# A nanobody against cytochrome b-c1 complex subunit 7

The target was arthropod cytochrome b-c1 complex subunit 7: MAFRQFVQKYVATKGVKRWFFNRMAYNQYGLYRDDLFYETPEVQEAVRRLPQEIQDARVYRIQRAFQLSISQSVLPKEEWTKFEDDLSNHYLQPYIDEVKREKKEKDLWAKMH

The starting nanobody, numbered sequentially along its chain: QVQLVETGGGLVQAGGSLRLSCVASGGDFYPFIMGWFRQAPGKERDFVAGINLINGKTYYQDSVKGRFTISRDNAKNTVYLQMNSLKPEDTAVYYCKALVVELGDDIVLYDVWGRGTLVTVSS

Here is the predicted structure of the unmutated complex.
């Protein structure tokens, strides 16, 4: 078995993904992956569609991360975003996917007319 | 790799003004937070001013409120620190810091520091 194939299998395991998660640093600021999308027009629209409670929580997490950054600190380790919680809370992705699908369908209709 | 470059430091008389600039450049990234820290001789690096680039909210250390103003030019990935009514206590090396999101196969959040620019305020 080739060394490269072994490394690729190992990198794909859930344990290795957890190790990389802890190295990305955003968990130490209490952020979720979906808090970090660049605000393109599609992302801005996706955010607008979120339930208000989710929007407010996102704003809070981002403001908290700002405060931690300017104080050169991170959350206590027990408050860090956990890998399983982040994995299960890709809250914005379905809305981004829907916005992109709608744009693709709108563009197709425009070409047909 | 993202790099920060500070300019605008120098020697100024007490009561004078200086404007510092920090330009962020590099690959495929965007700054999430940018700010200024300073380190006087024999002291630890200390927060001066910061800006949240998502909502534009600014923060200042109490000792500089009313005298210093942070602002931004997002088109140039640049933040500015306007320093007025300078005092000898403001003498320090001023560092730009950014908390950046780097885009690639994975989304990565990390701090970047500039090399610093010296500000000397004479009495």
């Amino acid at each position: 078995m080739a060394f490269r194939q072994f490394v690729q299998k190992y990198v794909a395991t859930k344990g290795v993904k957890r190790w990389f998660f802890n190295r990305m640093a955003y968990n130490q600021y209490g952020l979720y992956r979906d808090d970090l999308f660049y605000e393109t027009p599609e992302v801005q629209e996706a955010v607008r569609r979120l339930p208000q409670e989710i929007q407010d929580a996102r704003v809070y997490r981002i403001q908290r991360a700002f405060q931690l950054s300017i104080s050169q600190s991170v959350l206590p380790k027990e408050e860090w975003t956990k890998f399983e919680d982040d994995l299960s809370n890709h809250y914005l992705q379905p809305y981004i996917d829907e916005v992109k699908r709608e744009k693709k369908e709108k563009d197709l209709w425009a070409k047909m007319h | 790799q993202v790099q920060l470059v500070e300019t605008g430091g120098g020697l100024v008389q007490a009561g004078g003004s200086l404007r510092l600039s920090c330009v962020a450049s590099g690959g495929d990234f965007y700054p999430f937070i940018m700010g200024w820290f300073r380190q006087a001789p024999g002291k630890e690096r200390d927060f001066v001013a910061g800006i949240n680039l998502i909502n534009g909210k600014t923060y200042y250390q109490d000792s500089v409120k009313g005298r210093f103003t942070i602002s931004r030019d997002n088109a140039k990935n640049t933040v500015y620190l306007q320093m007025n009514s300078l005092k000898p206590e403001d003498t320090a090396v001023y560092y730009c810091k950014a908390l950046v999101v780097e885009l690639g196969d994975d989304i990565v959040l990390y701090d970047v520091w500039g090399r610093g620019t010296l500000v000397t305020v004479s009495s």

All structures and outcomes here reflect a computational prediction of the interface, not a laboratory measurement.

## CDR3 and the target's Tyr29

The first design combined K57H, L99F and L109E. Binder Lys57 had no stable contact, Leu99 rested on target Tyr29, and Leu109 lay against target Tyr26 and Tyr29 with a backbone hydrogen bond to Met24. The combination was likely a poorer binder than the baseline. It could not be placed reliably on the target, and no single replacement could be blamed.

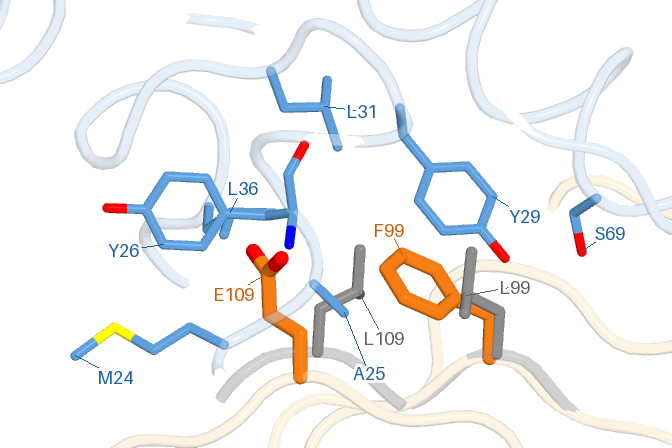
L109E and L99F overlaid on the earlier pose near target Met24, Tyr26 and Tyr29, with old side chains gray, new ones orange and target residues blue. Dashes in these pictures mark polar contacts in a single prediction; some don't hold up in repeat predictions, and the text doesn't count them.

L109I alone altered the leucine touching target Met24, Tyr26 and Tyr29. This change decreased the predicted affinity and left the binding mode uncertain. Isoleucine branches closer to the backbone, which may have been awkward in this particular setting.

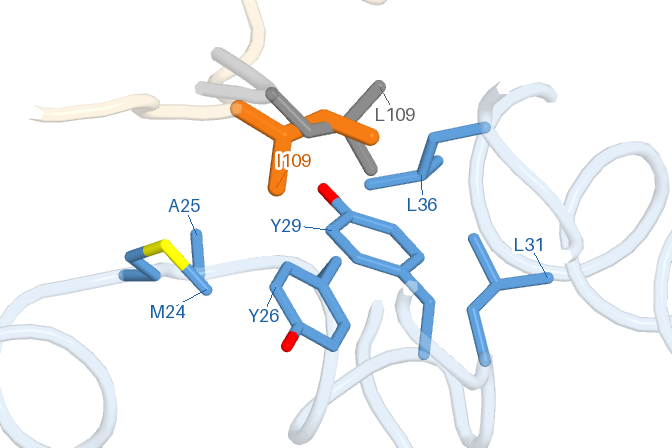
L109I beside target Met24, Tyr26 and Tyr29.

## Between target Tyr29 and the Phe66 helix

Y59R replaced a CDR2 tyrosine lying on target Phe66 and Ile70. With it in place, predicted binding rose sharply, and it became the baseline. Arginine kept both contacts and added a hydrogen bond to target Gln67, while binder Ile33 gained contact with target Ser69. Its long stem probably covered the hydrophobic surface while its tip reached a polar partner.

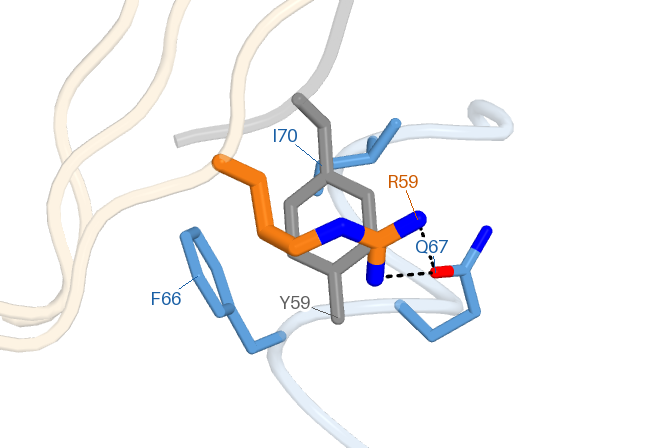
Y59R with target Phe66, Gln67 and Ile70.

L99F, now on its own, enlarged the residue resting on target Tyr29. In silico it looked like a severe downgrade. No dependable arrangement emerged, suggesting too little room for a rigid ring between target Tyr29 and Ser69.

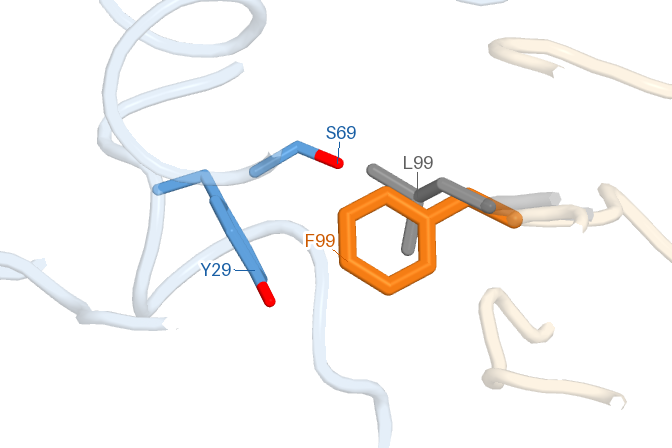
L99F near target Tyr29 and Ser69.

N52M replaced a CDR2 asparagine touching target Phe66. It was likely a better binder than the baseline and was carried forward. Methionine reached target Ile62 as well as Phe66, and a flexible nonpolar chain presumably suited that greasy patch better than an amide.

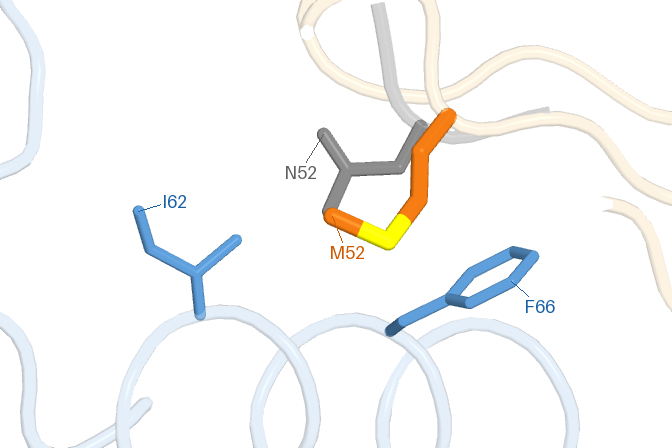
N52M against target Ile62 and Phe66.

K57I replaced a lysine that only grazed target Gln63 and Phe66. The change left predicted affinity about the same and was not kept. Isoleucine was equally peripheral, and although binder Arg59 lost its hydrogen bond to target Gln67, no penalty was evident.

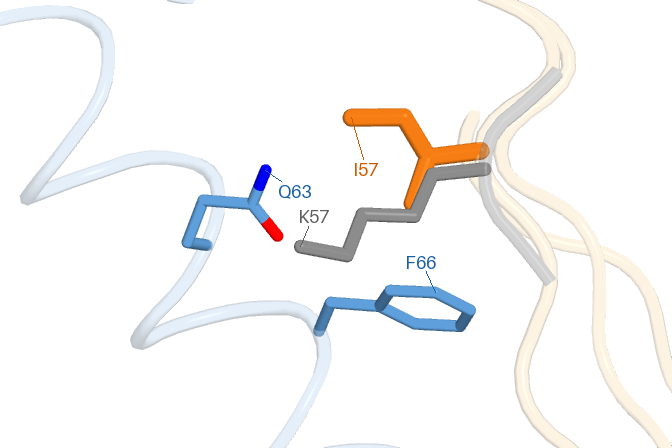
K57I near target Gln63 and Phe66.

F32R put a charge in place of the CDR1 ring that sat on target Leu36 and Ile62. Predicted binding fell steeply, and the nanobody no longer had a well-defined position. Losing the ring and forcing a charge among hydrophobic side chains were the probable costs.

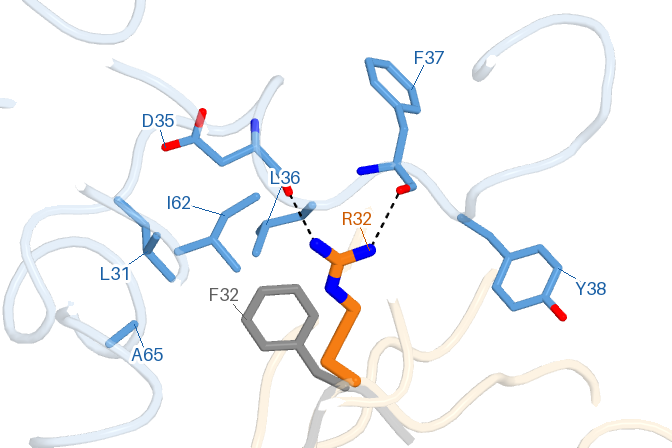
F32R among target Leu31, Leu36, Tyr38 and Ile62.

L99S shrank the leucine on target Tyr29. Computationally it looked like a wash, and leucine stayed. Serine merely brushed target Tyr29 and Ser69, but binder Asp111 gained a hydrogen bond to Tyr29, perhaps offsetting the lost packing.

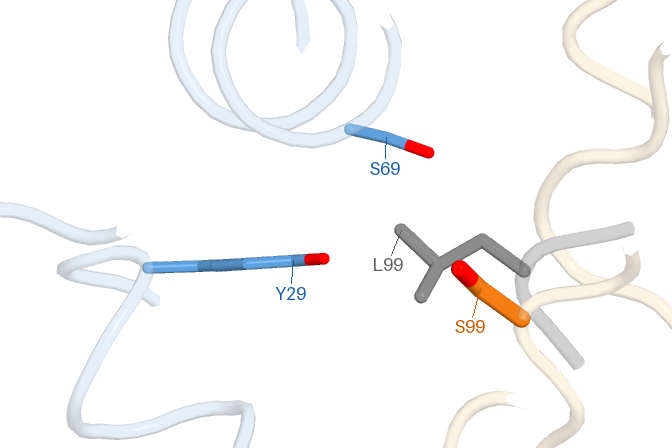
L99S with target Tyr29 and Ser69.

L99N swapped that same leucine on target Tyr29 for an amide of similar size. It was likely a better binder and became the baseline. Asparagine hydrogen-bonded to both target Tyr29 and Ser69. It apparently bridged a gap that serine was too short to span and phenylalanine too bulky to enter.

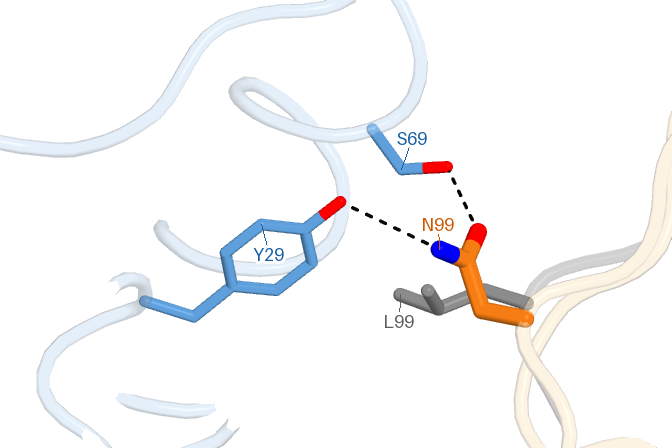
L99N between target Tyr29 and Ser69.

M52W enlarged the methionine on target Ile62 and Phe66. The change did not appreciably alter predicted affinity, so methionine remained. Tryptophan additionally reached target Leu31 and Ala65, but the nanobody shifted. CDR1 gained contacts, while binder Phe32 and Ile54 both left target Ile62 and Ile54 lost its packing on Glu39, so gains and losses seemingly cancelled.

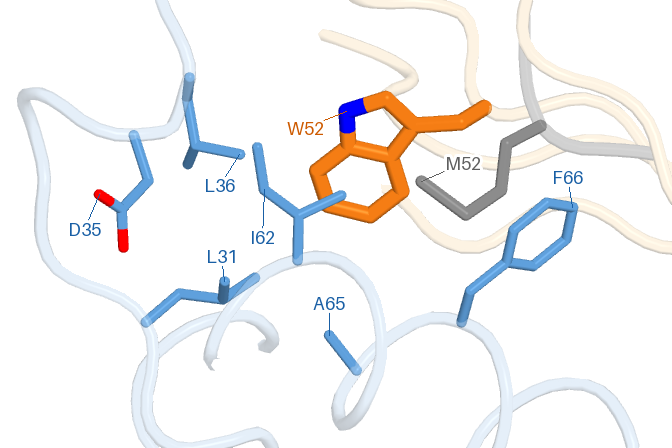
M52W with target Leu31, Ile62, Ala65 and Phe66.

## Across the three loops

The next design combined I33F, E102R and L109I. Binder Ile33 touched target Phe66 and Ser69, Glu102 had no lasting partner, and Leu109 lay on target Tyr26 and Tyr29. With these in place, predicted binding rose, and all three were kept.

Phe33 held the same partners, Arg102 skimmed target Met24, and Ile109 had no steady contact. The nanobody repositioned: binder Phe32 traded target Ile62 for Tyr29, the Pro31 backbone bonded to target Tyr38, and Met52 reached target Ala65. No replacement could be credited individually, but L109I, unfavorable earlier, was evidently tolerable in this new context.

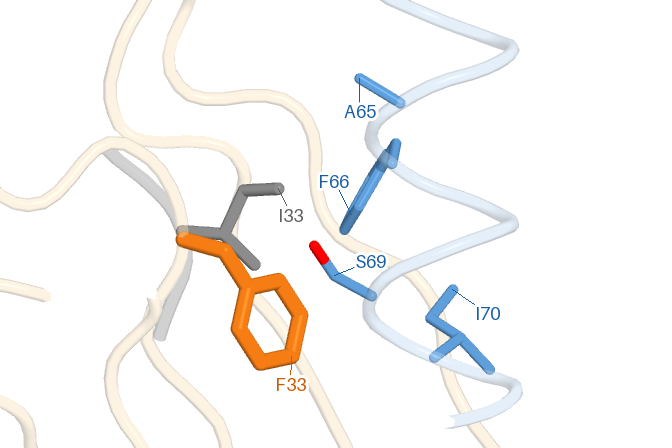
I33F with target Ala65, Phe66, Ser69 and Ile70.

K97R, R102E, D105E and D106G came together. Binder Lys97 hydrogen-bonded to the backbone of target Ser69, Arg102 and Asp106 grazed target Met24 and Phe20 respectively, and Asp105 had no regular partner. The computed result looked like a wash, and none was retained. Arg97 preserved the hydrogen bond and added contact with target Gln72. The other three stayed marginal, which may explain why their charges seemed to matter little.

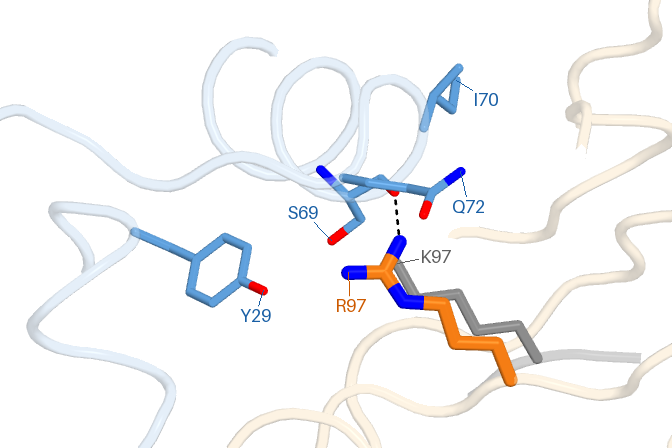
K97R near target Ser69, Ile70 and Gln72.

M34Q, L53V and D105V followed. Of the original binder residues, only Leu53 had a steady contact, with target Tyr38. The design was likely a much poorer binder than the baseline. None of the new side chains engaged the target, and the pose moved. Despite some new packing, binder Tyr30, Pro31 and Phe32 lost contacts with target Leu36, Tyr38 and Tyr29, respectively. Position 34 usually points into a nanobody's core, so glutamine may have unsettled CDR1, though this was not tested alone.

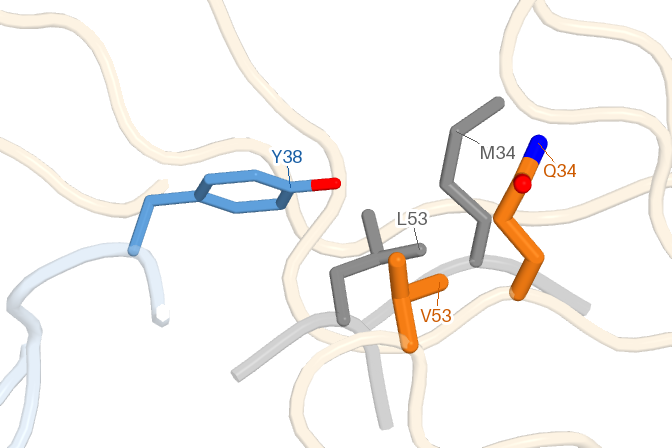
L53V and M34Q, with target Tyr38.

L53V then appeared with V108D, Y110G and D111P. Binder Leu53 touched target Tyr38, Val108 lay on target Arg23, Tyr110 had no consistent contact, and Asp111 hydrogen-bonded to target Tyr29. Together the changes increased predicted affinity and formed the new baseline.

Val53 kept the Tyr38 contact, so L53V was not inherently damaging. Asp108 and Gly110 had no steady partners, Pro111 only skirted target Tyr29, and binder Tyr30 lost its bond to the target Tyr38 backbone. The gains lay elsewhere: binder Asp28 and Val101 reached target Met1 and Phe3, respectively, and Arg102 paired its backbone with target Met24. Glycine and proline may have reshaped CDR3, but the individual contributions were unresolved.

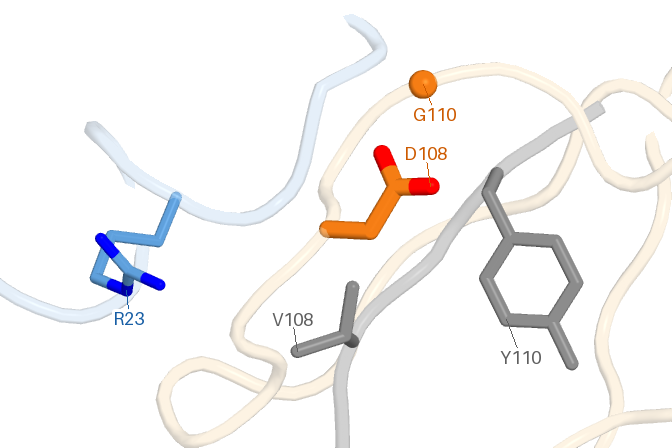
Y110G and V108D near target Arg23.

## The CDR2 side of the interface

T58N, R59F and K97R were combined next. Binder Thr58 grazed target Phe66, Arg59 covered target Phe66 and Ile70 while bonding to Gln67, and Lys97 bonded to the target Ser69 backbone. Predicted binding fell heavily, and no trustworthy placement remained. R59F was the leading suspect, since arginine had outperformed another aromatic there and K97R had appeared in a neutral design, but T58N could not be excluded.

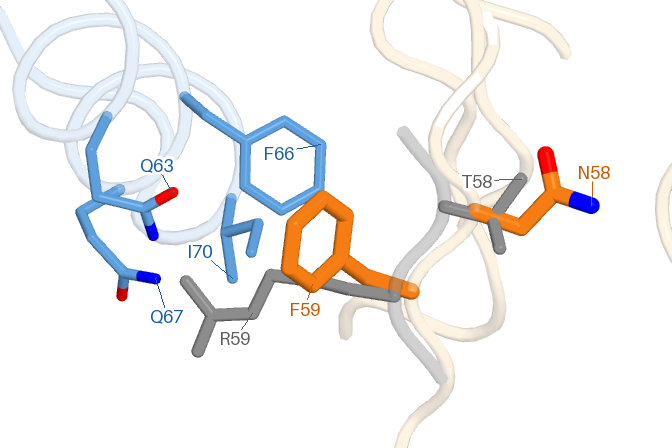
R59F and T58N beside target Gln63, Phe66, Gln67 and Ile70.

I54M replaced an isoleucine that touched target Leu36 and Ile62 and shared a backbone hydrogen bond with target Glu39. In silico it looked like a downgrade and was dropped. Methionine kept those contacts, and binder Tyr30 regained its bond to target Tyr38, but binder Asp28 lost its packing on target Met1 and Phe6 and its salt bridge to Lys9. That distant loss may account for the result, though the local contacts did not explain it.

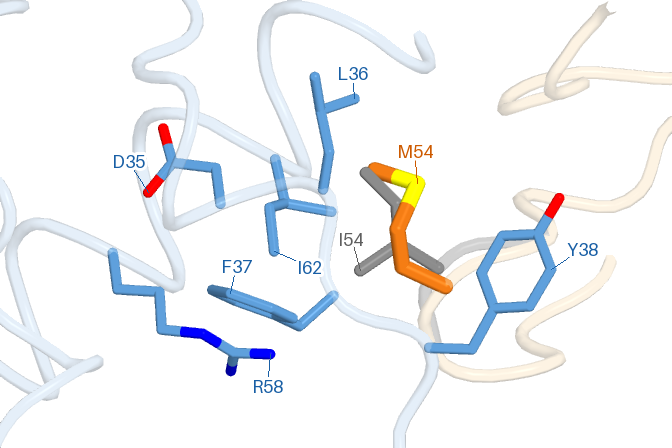
I54M with target Leu36, Tyr38, Arg58 and Ile62.

## The whole interface

The best design carried I33F, N52M, L53V, Y59R, L99N, E102R, V108D, L109I, Y110G and D111P, and was predicted to bind far better than the start, with a confidently modelled interface.

Its sequence: QVQLVETGGGLVQAGGSLRLSCVASGGDFYPFFMGWFRQAPGKERDFVAGIMVINGKTRYQDSVKGRFTISRDNAKNTVYLQMNSLKPEDTAVYYCKANVVRLGDDIDIGPVWGRGTLVTVSS

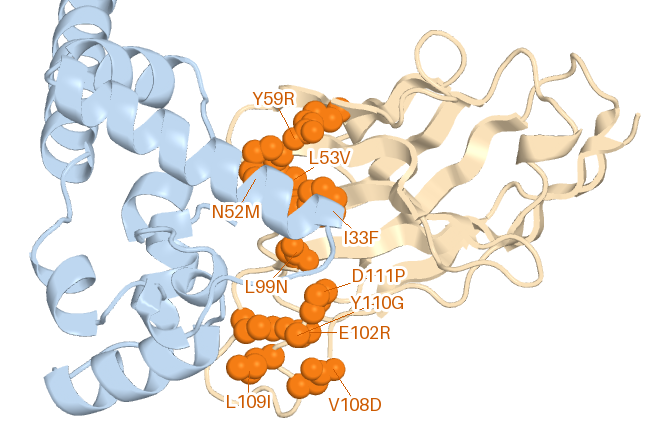
The final complex, with the target pale blue, the binder pale orange and side chains differing from the start as orange spheres.

The predictions favored hydrophobic cover for the target's Ile62 to Ile70 helix face, supplied by binder Met52 and Phe33 and framework Phe37 and Phe47. Around it they favored polar groups with the right reach: Arg59 to target Gln67, Asn99 to target Tyr29 and Ser69, and a long basic residue at 97 to the Ser69 backbone.

The target's patch around Leu31, Leu36 and Tyr38 was best served by aromatic binder residues at 30 and 32 and branched aliphatic ones at 53 and 54. Toward the target's N-terminus, binder Asp28 paired with Lys9, Val101 and Leu103 covered aromatic side chains, and the CDR3 backbone bonded to Arg23 and Met24.

The predictions argued against a charge at binder position 32, a bulky ring at 99, methionine at 54 and, less directly, an aromatic in place of Arg59. Extra bulk at 52 or a hydrophobic residue at 57 brought no predicted gain.